Q: A tryptophan on one of the target's helices lies among charged side chains at this site. The target is an antibiotic biosynthesis monooxygenase from Hyphomonadaceae, possibly a single domain, and the binder is a nanobody.

Target: MFTVIYRWKLKTGQEEAFRGRWAEATRMIRSRCGSYGSSLFYEADNIWCAIACWPSSEARDDCTREDPVPEKVWEKMRACVEERLPARELTLDTYLWSGEIRENPEASR

Starting nanobody: QVQLQESGGGLVQPGGSLRLSCAASGTTVRFTIMGWYRQAPGKERELVASISTKGRLNYAESVEGRFTISRDNVKNTLYLQMNSLKPEDTAMYYCRDLNWYSWGQGTQVTVSS

Computed backbone of the complex, before any changes:
């Protein structure tokens, strides 16, 4: 499993708009490129973090080249961001997660 | 803010060479998958070449063997070496940060006799 950690400092007051555009892009990427999906986290100081999981780095690179998300979605997402922080790329070494971690209940509606 | 500034375009004869540069700020090319795209008049933007953070290269079939993507991590700059240029390579060329899908302003390449 290949994992990318993205981090952003958002402009004050743009958090809901960012969440909406991020979710829209993430759903398209998941459905069109076969990613395992992503979760969005709040870190601190209006810094938000996403953890995106992929079958392989090649699958992620191929999806990135295909770019399945409309430019307008990216444009609106970027407009919410004050500062983009460096991404980190990780390869899974050991998996000890519980099987009880679940999707956000609001998303399942 | 991510800023990408392309340069090195121009008018060149068929069979000629150009080297495009993309000076980046607000992103680190070493830690970002980067790409070159082009857009010919009346056409959609298309990916020409990409380089992953681990150095994996990918090229469009139409340019493979003629174009070379590379980066200088000290200068934080992405390059596209274009050899054996053809009239069909005429386009606006864009640098792109593929973690955020942000674009540069573009540099024009015109290949004509």
């Amino acid at each position: 499993m290949f994992t990318v950690i993205y981090r952003w400092k958002l402009k004050t007051g743009q958090e809901e708009a960012f969440r909406g555009r991020w979710a829209e892009a993430t759903r398209m990427i998941r459905s069109r490129c076969g990613s395992y999906g992503s979760s969005l986290f709040y870190e601190a100081d209006n810094i938000w973090c996403a953890i995106a999981c992929w079958p392989s780095s090649e699958a992620r690179d191929d999806c990135t080249r295909e770019d399945p998300v409309p430019e307008k979605v990216w444009e609106k997402m970027r407009a919410c961001v004050e500062e983009r922080l460096p991404a980190r790329e990780l390869t899974l070494d050991t998996y000890l997660w519980s099987g009880e971690i679940r999707e956000n209940p609001e998303a399942s509606r | 803010q991510v800023q990408l500034q392309e340069s090195g375009g121009g008018l060149v004869q068929p069979g000629g060479s150009l080297r495009l540069s993309c000076a980046a700020s607000g992103t680190t090319v070493r830690f970002t998958i980067m790409g070159w795209y082009r857009q010919a008049p009346g056409k959609e933007r298309e990916l020409v070449a990409s380089i992953s953070t681990k150095g994996r290269l990918n090229y469009a079939e139409s340019v493979e063997g003629r174009f070379t993507i590379s980066r200088d991590n000290v200068k934080n700059t992405l390059y596209l070496q274009m050899n054996s240029l053809k009239p069909e390579d005429t386009a606006m060329y864009y640098c792109r940060d593929l973690n955020w899908y942000s674009w540069g302003q573009g540099t024009q390449v015109t290949v004509s006799s």

How should I read the results?

A: Every structure and every shift in binding is computed, not measured. Numbering runs sequentially along each chain, without an antibody scheme. Each round swaps binder residues in the template, the best design so far; the partners they touch belong to the target.

Q: What about arginine 56 to tyrosine, arginine 96 to lysine and tyrosine 101 to leucine?

A: In CDR2, Arg56 pairs with target Asp62. In CDR3, Arg96 bridges to Asp67 and Glu71, and Tyr101 rests on Thr64, Asp67 and Trp74. The predicted loss is large. No reliable pose emerges, so the cause is unclear.

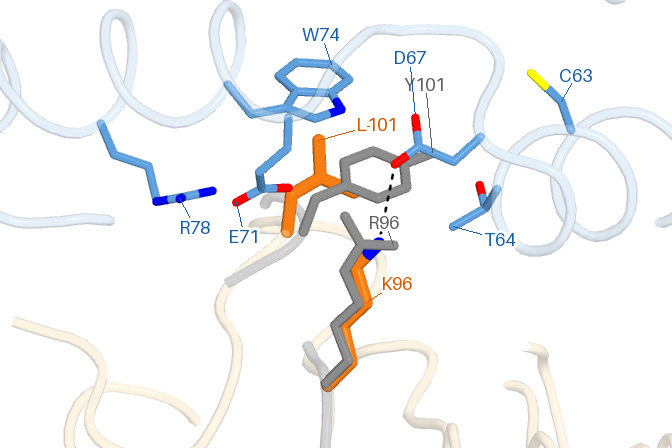
Tyrosine 101 to leucine and arginine 96 to lysine near Asp67, Glu71 and Trp74, with old side chains gray, new ones orange and target residues blue. These views use one predicted model apiece and draw its polar contacts as dashes; the text goes by what most predictions agree on, which may be fewer bonds.

Q: And asparagine 99 to aspartate with tyrosine 101 to arginine?

A: Asn99, in CDR3, touches target Tyr6 and hydrogen-bonds to Arg60; Tyr101 lies against Trp74. The pair comes out ahead in the prediction and becomes the template. Arg101 keeps Trp74, forms a salt bridge with Asp67 and bonds to Thr64's backbone. Asp99 only grazes Arg60 here, though both new charges plausibly suit their neighbors.

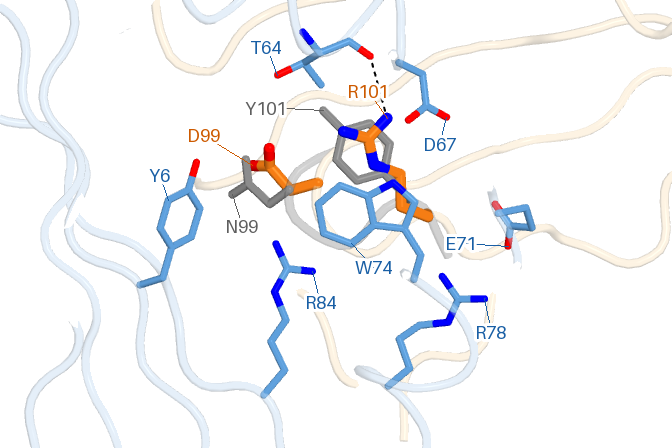
Tyrosine 101 to arginine and asparagine 99 to aspartate, with target Tyr6, Asp67 and Trp74.

Q: Isoleucine 33 to proline, serine 52 to methionine and lysine 54 to arginine?

A: CDR1's Ile33 contacts target Arg60, Asp61 and Thr64. In CDR2, Ser52 skims Asp61 and Lys54 hardly reaches Phe2 or Thr91. This is expected to be a stronger binder, and all three carry forward. Pro33 keeps Thr64, Met52 spreads over Asp61, Thr64 and Arg65, and Arg54 meets Phe2 and hydrogen-bonds to Thr91. Longer reach may fill gaps.

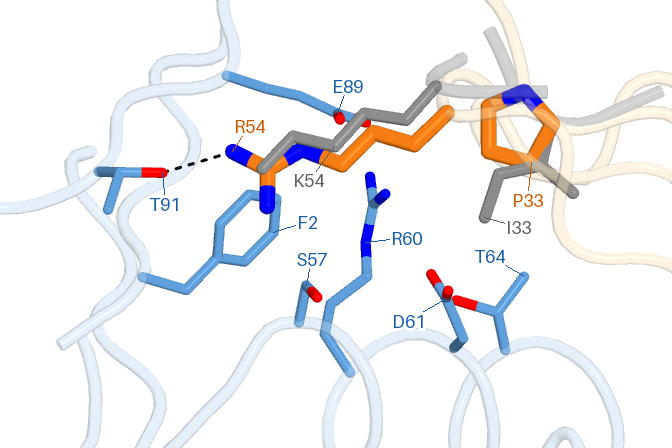
Lysine 54 to arginine and isoleucine 33 to proline, with target Phe2, Thr64 and Thr91.

Q: How do arginine 54 to serine and arginine 101 to glutamate fare?

A: Arg54 holds target Phe2 and Thr91, and Arg101 pairs with Asp67. The variant is far inferior by the score. Ser54 loses both partners, while Glu101 puts negative charge beside Asp67, probably turning attraction into repulsion.

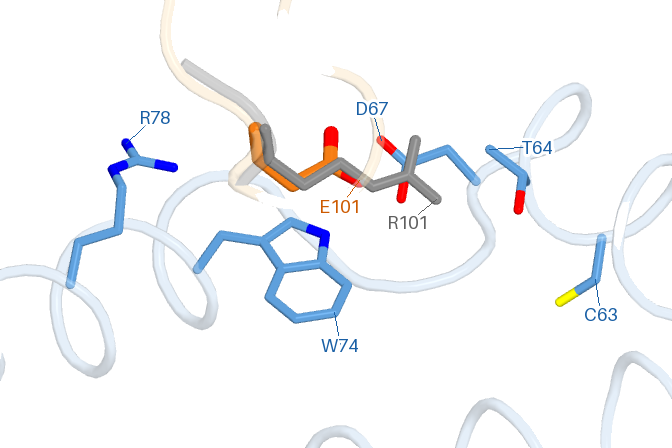
Arginine 101 to glutamate beside target Asp67 and Trp74.

Q: Threonine 53 to aspartate and arginine 56 to glutamate?

A: CDR2's Thr53 hydrogen-bonds to target Glu89, and Arg56 now bridges to Glu58 and Asp61. The swaps are predicted to diminish binding. Asp53 pairs with Arg60 and Glu56 with Arg65, but they also sit near Glu89 and Asp61 respectively, where repulsion may outweigh the new bridges.

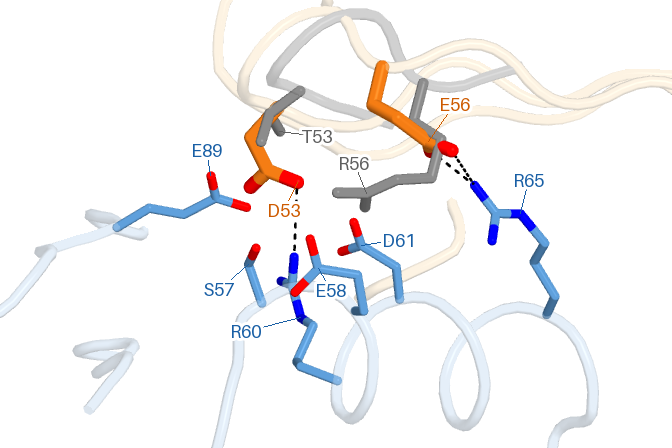
Arginine 56 to glutamate and threonine 53 to aspartate, with target Arg60, Asp61, Arg65 and Glu89.

Q: Take threonine 32 to asparagine, proline 33 to threonine and arginine 56 to lysine.

A: CDR1's Thr32 brushes target Arg84, Pro33 sits on Thr64, and Arg56 engages Glu58 and Asp61. A much weaker binder is expected. Asn32 bonds to Arg84 and Thr33 keeps Thr64, but Lys56 finds no lasting partner. Charge alone may not replace arginine's broad hydrogen-bonding tip.

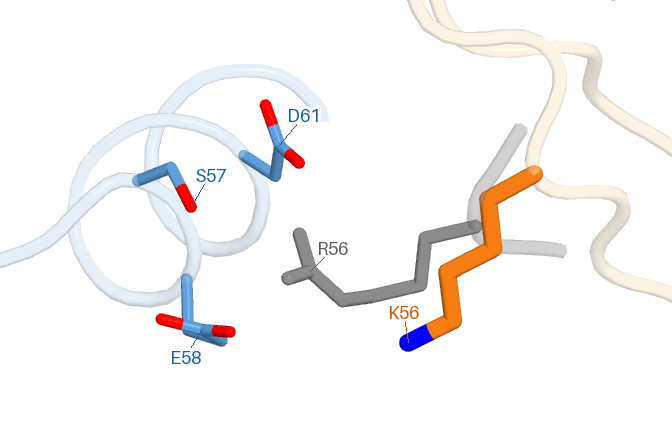
Arginine 56 to lysine near target Glu58 and Asp61.

Q: What of proline 33 to phenylalanine with arginine 56 to threonine?

A: Their present partners are target Thr64 for Pro33, and Glu58 and Asp61 for Arg56. The design falls far behind in the prediction. Phe33 covers Asp61 and Thr64, while binder Met52 loses Thr64 and Arg65, perhaps through crowding. Short, neutral Thr56 gives up the salt bridges.

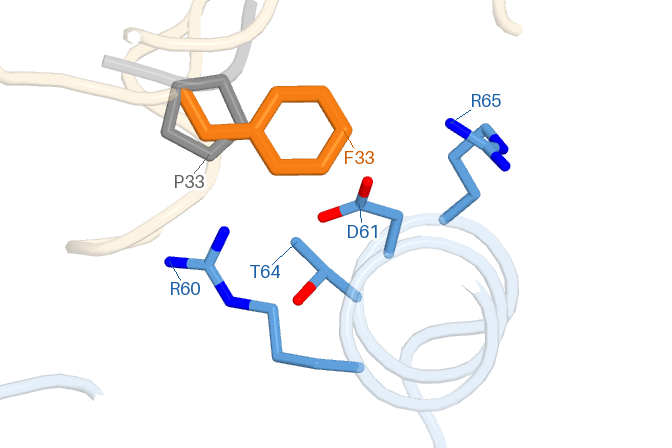
Proline 33 to phenylalanine beside target Asp61, Thr64 and Arg65.

Q: Methionine 52 to serine, leucine 57 to isoleucine and arginine 101 to tyrosine?

A: Met52 covers target Asp61, Thr64 and Arg65, CDR2's Leu57 has no regular partner, and Arg101 grips Asp67 and Thr64's backbone. The result is a predicted loss. Ser52 scarcely reaches Asp61, Ile57 stays uninvolved, and Tyr101 keeps Trp74 without the salt bridge. Lost packing and charge pairing are likely causes.

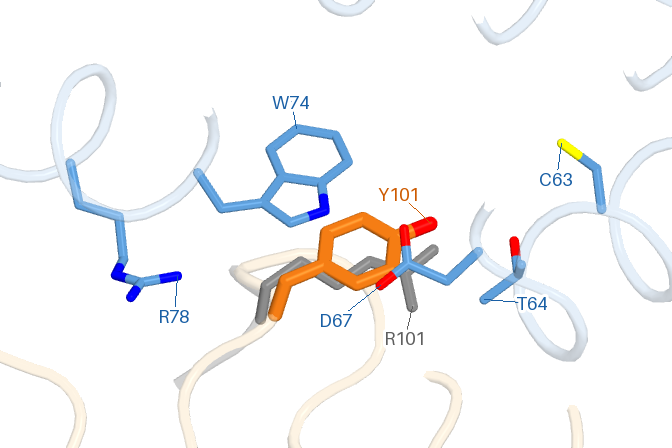
Arginine 101 to tyrosine with target Thr64, Asp67 and Trp74.

Q: Serine 50 to glycine plus arginine 56 to asparagine?

A: Ser50, in CDR2, leans on target Arg65, and Arg56 pairs with Glu58 and Asp61. This version is inferior by the score. Gly50 loses Arg65, and Asn56 offers Asp61 a neutral hydrogen bond, probably a poor substitute for salt bridges.

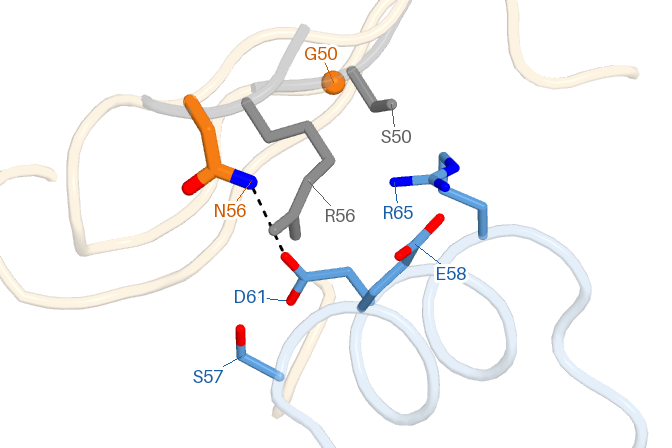
Arginine 56 to asparagine and serine 50 to glycine, with target Glu58, Asp61 and Arg65.

Q: Suppose methionine 52 to serine and arginine 101 to tyrosine come alone.

A: Met52 again starts on target Asp61, Thr64 and Arg65, and Arg101 on Thr64, Asp67 and Trp74. Binding is predicted to diminish. Ser52 sheds most of that packing, and Tyr101 keeps those neighbors but cannot form a salt bridge. The earlier setback therefore does not require the swap at 57.

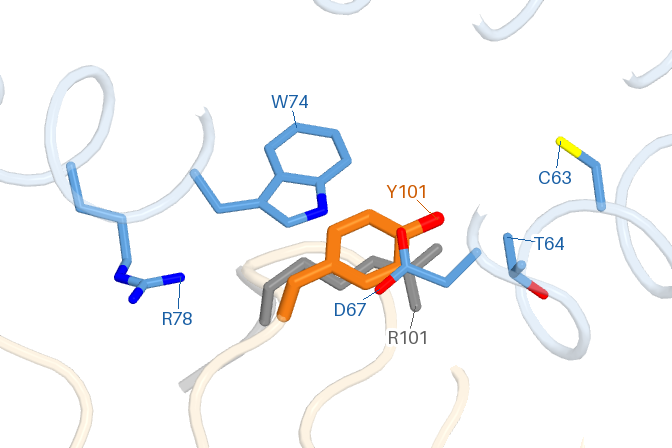
Arginine 101 to tyrosine beside target Asp67, Trp74 and Arg78.

Q: Threonine 27 to glycine and aspartate 99 to arginine?

A: CDR1's Thr27 hydrogen-bonds to target Arg84, and Asp99 now bridges to Arg60. The pair comes out behind in the prediction. Gly27 loses its bond, while Arg99 contacts Tyr6, Ala87 and Arg84. Trading a salt bridge for a like-charged neighbor probably hurts.

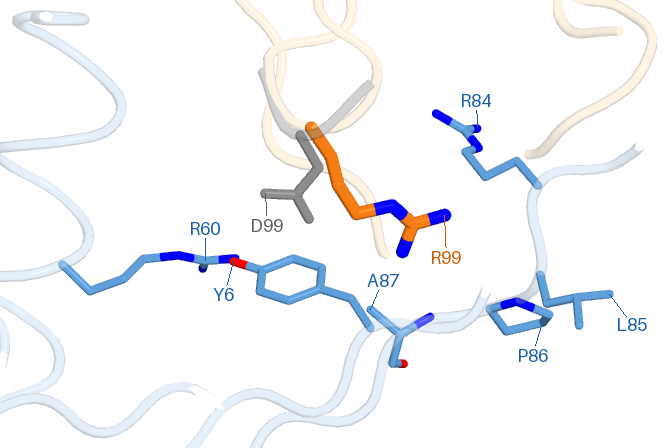
Aspartate 99 to arginine among target Tyr6, Arg60, Arg84 and Ala87.

Q: How about serine 50 to aspartate with threonine 53 to glutamate?

A: Ser50 touches target Arg65, and Thr53 bonds to Glu89. This is expected to be a weaker binder. Asp50 pairs with Arg65 and Glu53 with Arg60, but Glu53, like Asp53 earlier, presses its charge against Glu89. Binder Arg96 also loses its bridge to Glu71, which may add to the cost.

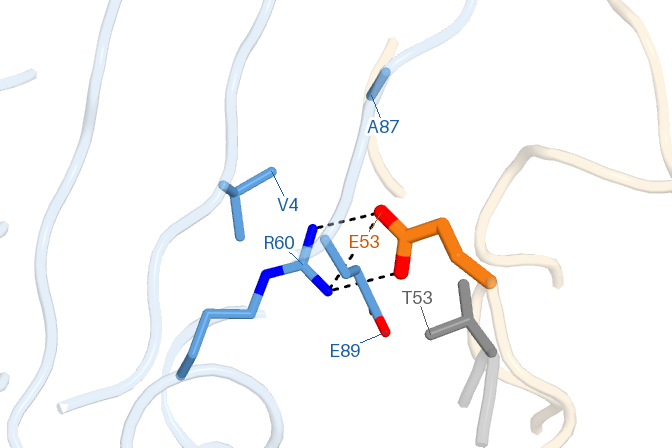
Threonine 53 to glutamate with target Arg60 and Glu89.

Q: Methionine 52 to lysine and threonine 53 to tyrosine?

A: Met52 lies along the target helix at Asp61, Thr64 and Arg65, and Thr53 meets Glu89. A large predicted loss follows. The pose is too uncertain to read contacts; charge near Arg65 or bulk near Glu89 are only guesses.

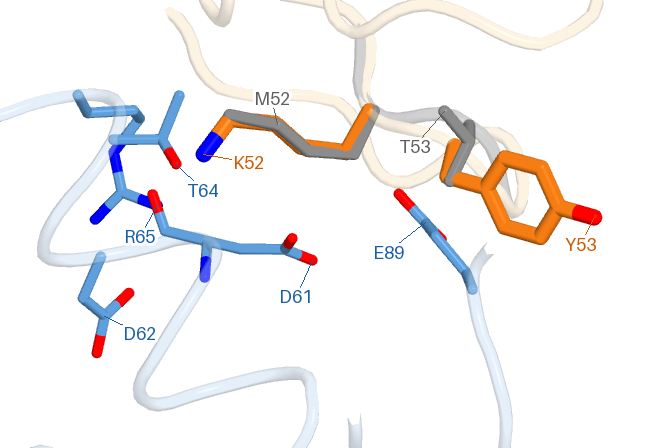
Threonine 53 to tyrosine and methionine 52 to lysine, laid onto the template's pose near target Asp61, Arg65 and Glu89.

Q: Serine 50 to tyrosine with arginine 101 to serine?

A: Ser50 rests against target Arg65, and Arg101 bridges to Asp67. The swaps are predicted to diminish binding sharply. Tyr50 touches Arg65 while binder Met52 and Asn58 lose it, suggesting crowding. Ser101 bonds to Glu71 but abandons Asp67.

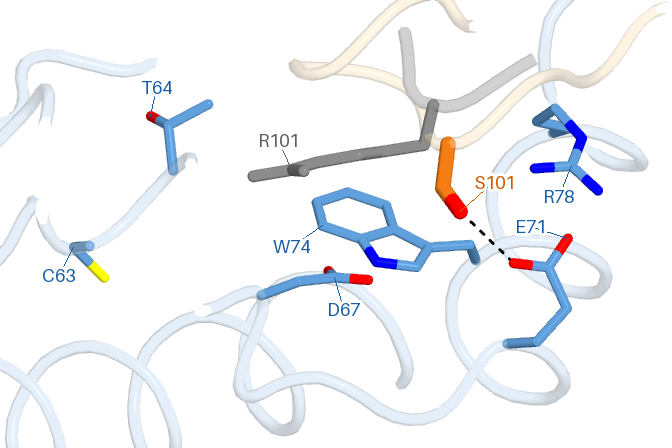
Arginine 101 to serine with target Asp67, Glu71 and Trp74.

Q: Threonine 32 to isoleucine, asparagine 58 to glutamine and leucine 98 to alanine?

A: Thr32 grazes target Arg84, CDR2's Asn58 contacts Arg65, and CDR3's Leu98 covers Thr64. By the score, this is greatly inferior. Without a trustworthy pose, the contacts cannot explain why.

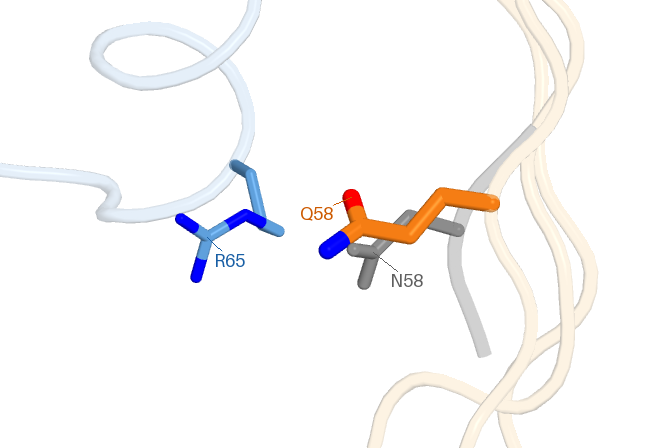
Asparagine 58 to glutamine beside target Arg65.

Q: Glycine 26 to aspartate and threonine 27 to aspartate?

A: In CDR1, Gly26 skims target Arg84 and Thr27 bonds to it. Predicted binding is about unchanged, and the template stays. Neither aspartate makes a lasting contact, so Thr27's bond may be dispensable.

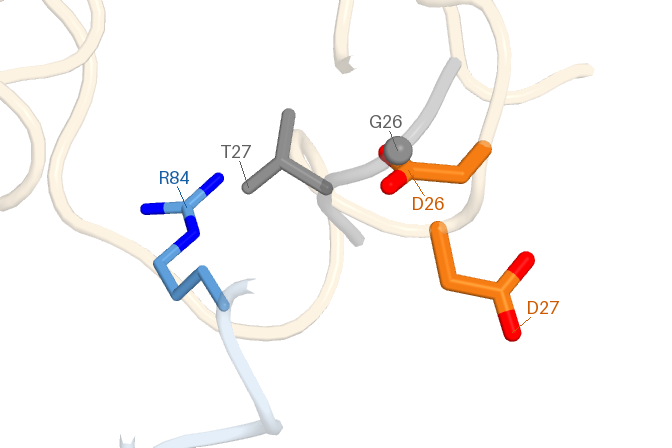
Threonine 27 to aspartate and glycine 26 to aspartate near target Arg84.

Q: Phenylalanine 31 to glutamine with serine 102 to glutamate?

A: CDR1's Phe31 has no consistent partner, and CDR3's Ser102 just brushes target Arg78. The pair is predicted to boost binding and becomes the template. Gln31 grazes Pro86, Glu102 lies against Arg78, and binder Thr32 gains a hydrogen bond to Arg84. Opposite charges at Glu102 and Arg78 may help, though neither swap is tested alone.

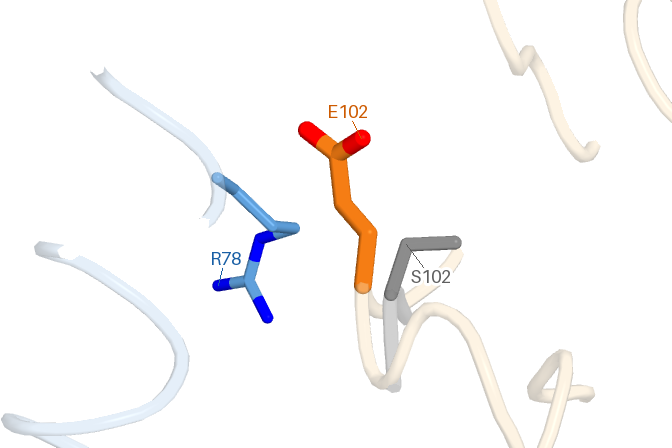
Serine 102 to glutamate beside target Arg78.

Q: Which design is best overall?

A: That latest template, far superior to the start by the score, with a confidently modelled interface. It carries Gln31, Pro33, Met52, Arg54, Asp99, Arg101 and Glu102.

Its sequence: QVQLQESGGGLVQPGGSLRLSCAASGTTVRQTPMGWYRQAPGKERELVASIMTRGRLNYAESVEGRFTISRDNVKNTLYLQMNSLKPEDTAMYYCRDLDWREWGQGTQVTVSS

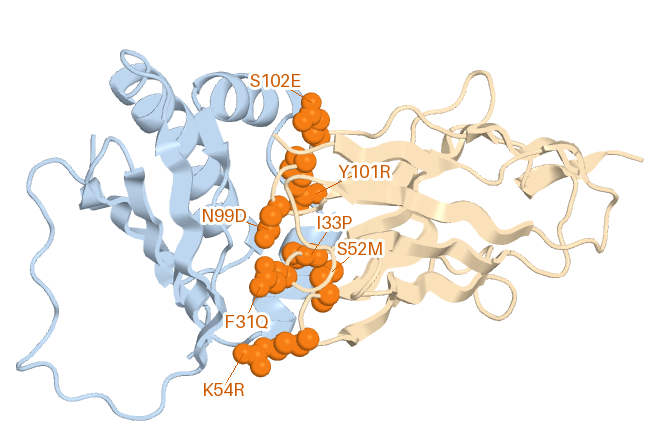
The final complex, with the target pale blue, the binder pale orange and side chains that differ from the start as orange spheres.

Q: What does this target want from a binder?

A: The predictions favor matched charges around a snugly covered helix, although grouped swaps leave individual credit uncertain. Binder arginines suit the target's acids: Arg56 at Glu58 and Asp61, Arg96 at Glu71, Arg101 at Asp67 beside Trp74, and Arg54, which ends up against Phe2 and paired with Glu89. Binder acids suit its arginines: Asp97 at Arg84, Asp99 at Arg60 and Glu102 at Arg78.

Binder Pro33, Met52 and Leu98 supply nonpolar cover for target Thr64, and Trp100 lies against Arg78, Val81 and Arg84. Small, neutral Ser50 and Thr53 suit target Arg65 and Glu89.

The predictions discourage replacing Arg56, even with lysine, shrinking Met52, removing the charge at 101, and placing bulky rings at 33 or 50. They also disfavor acids at 53 or 56, where a new salt bridge comes with a like-charged neighbor.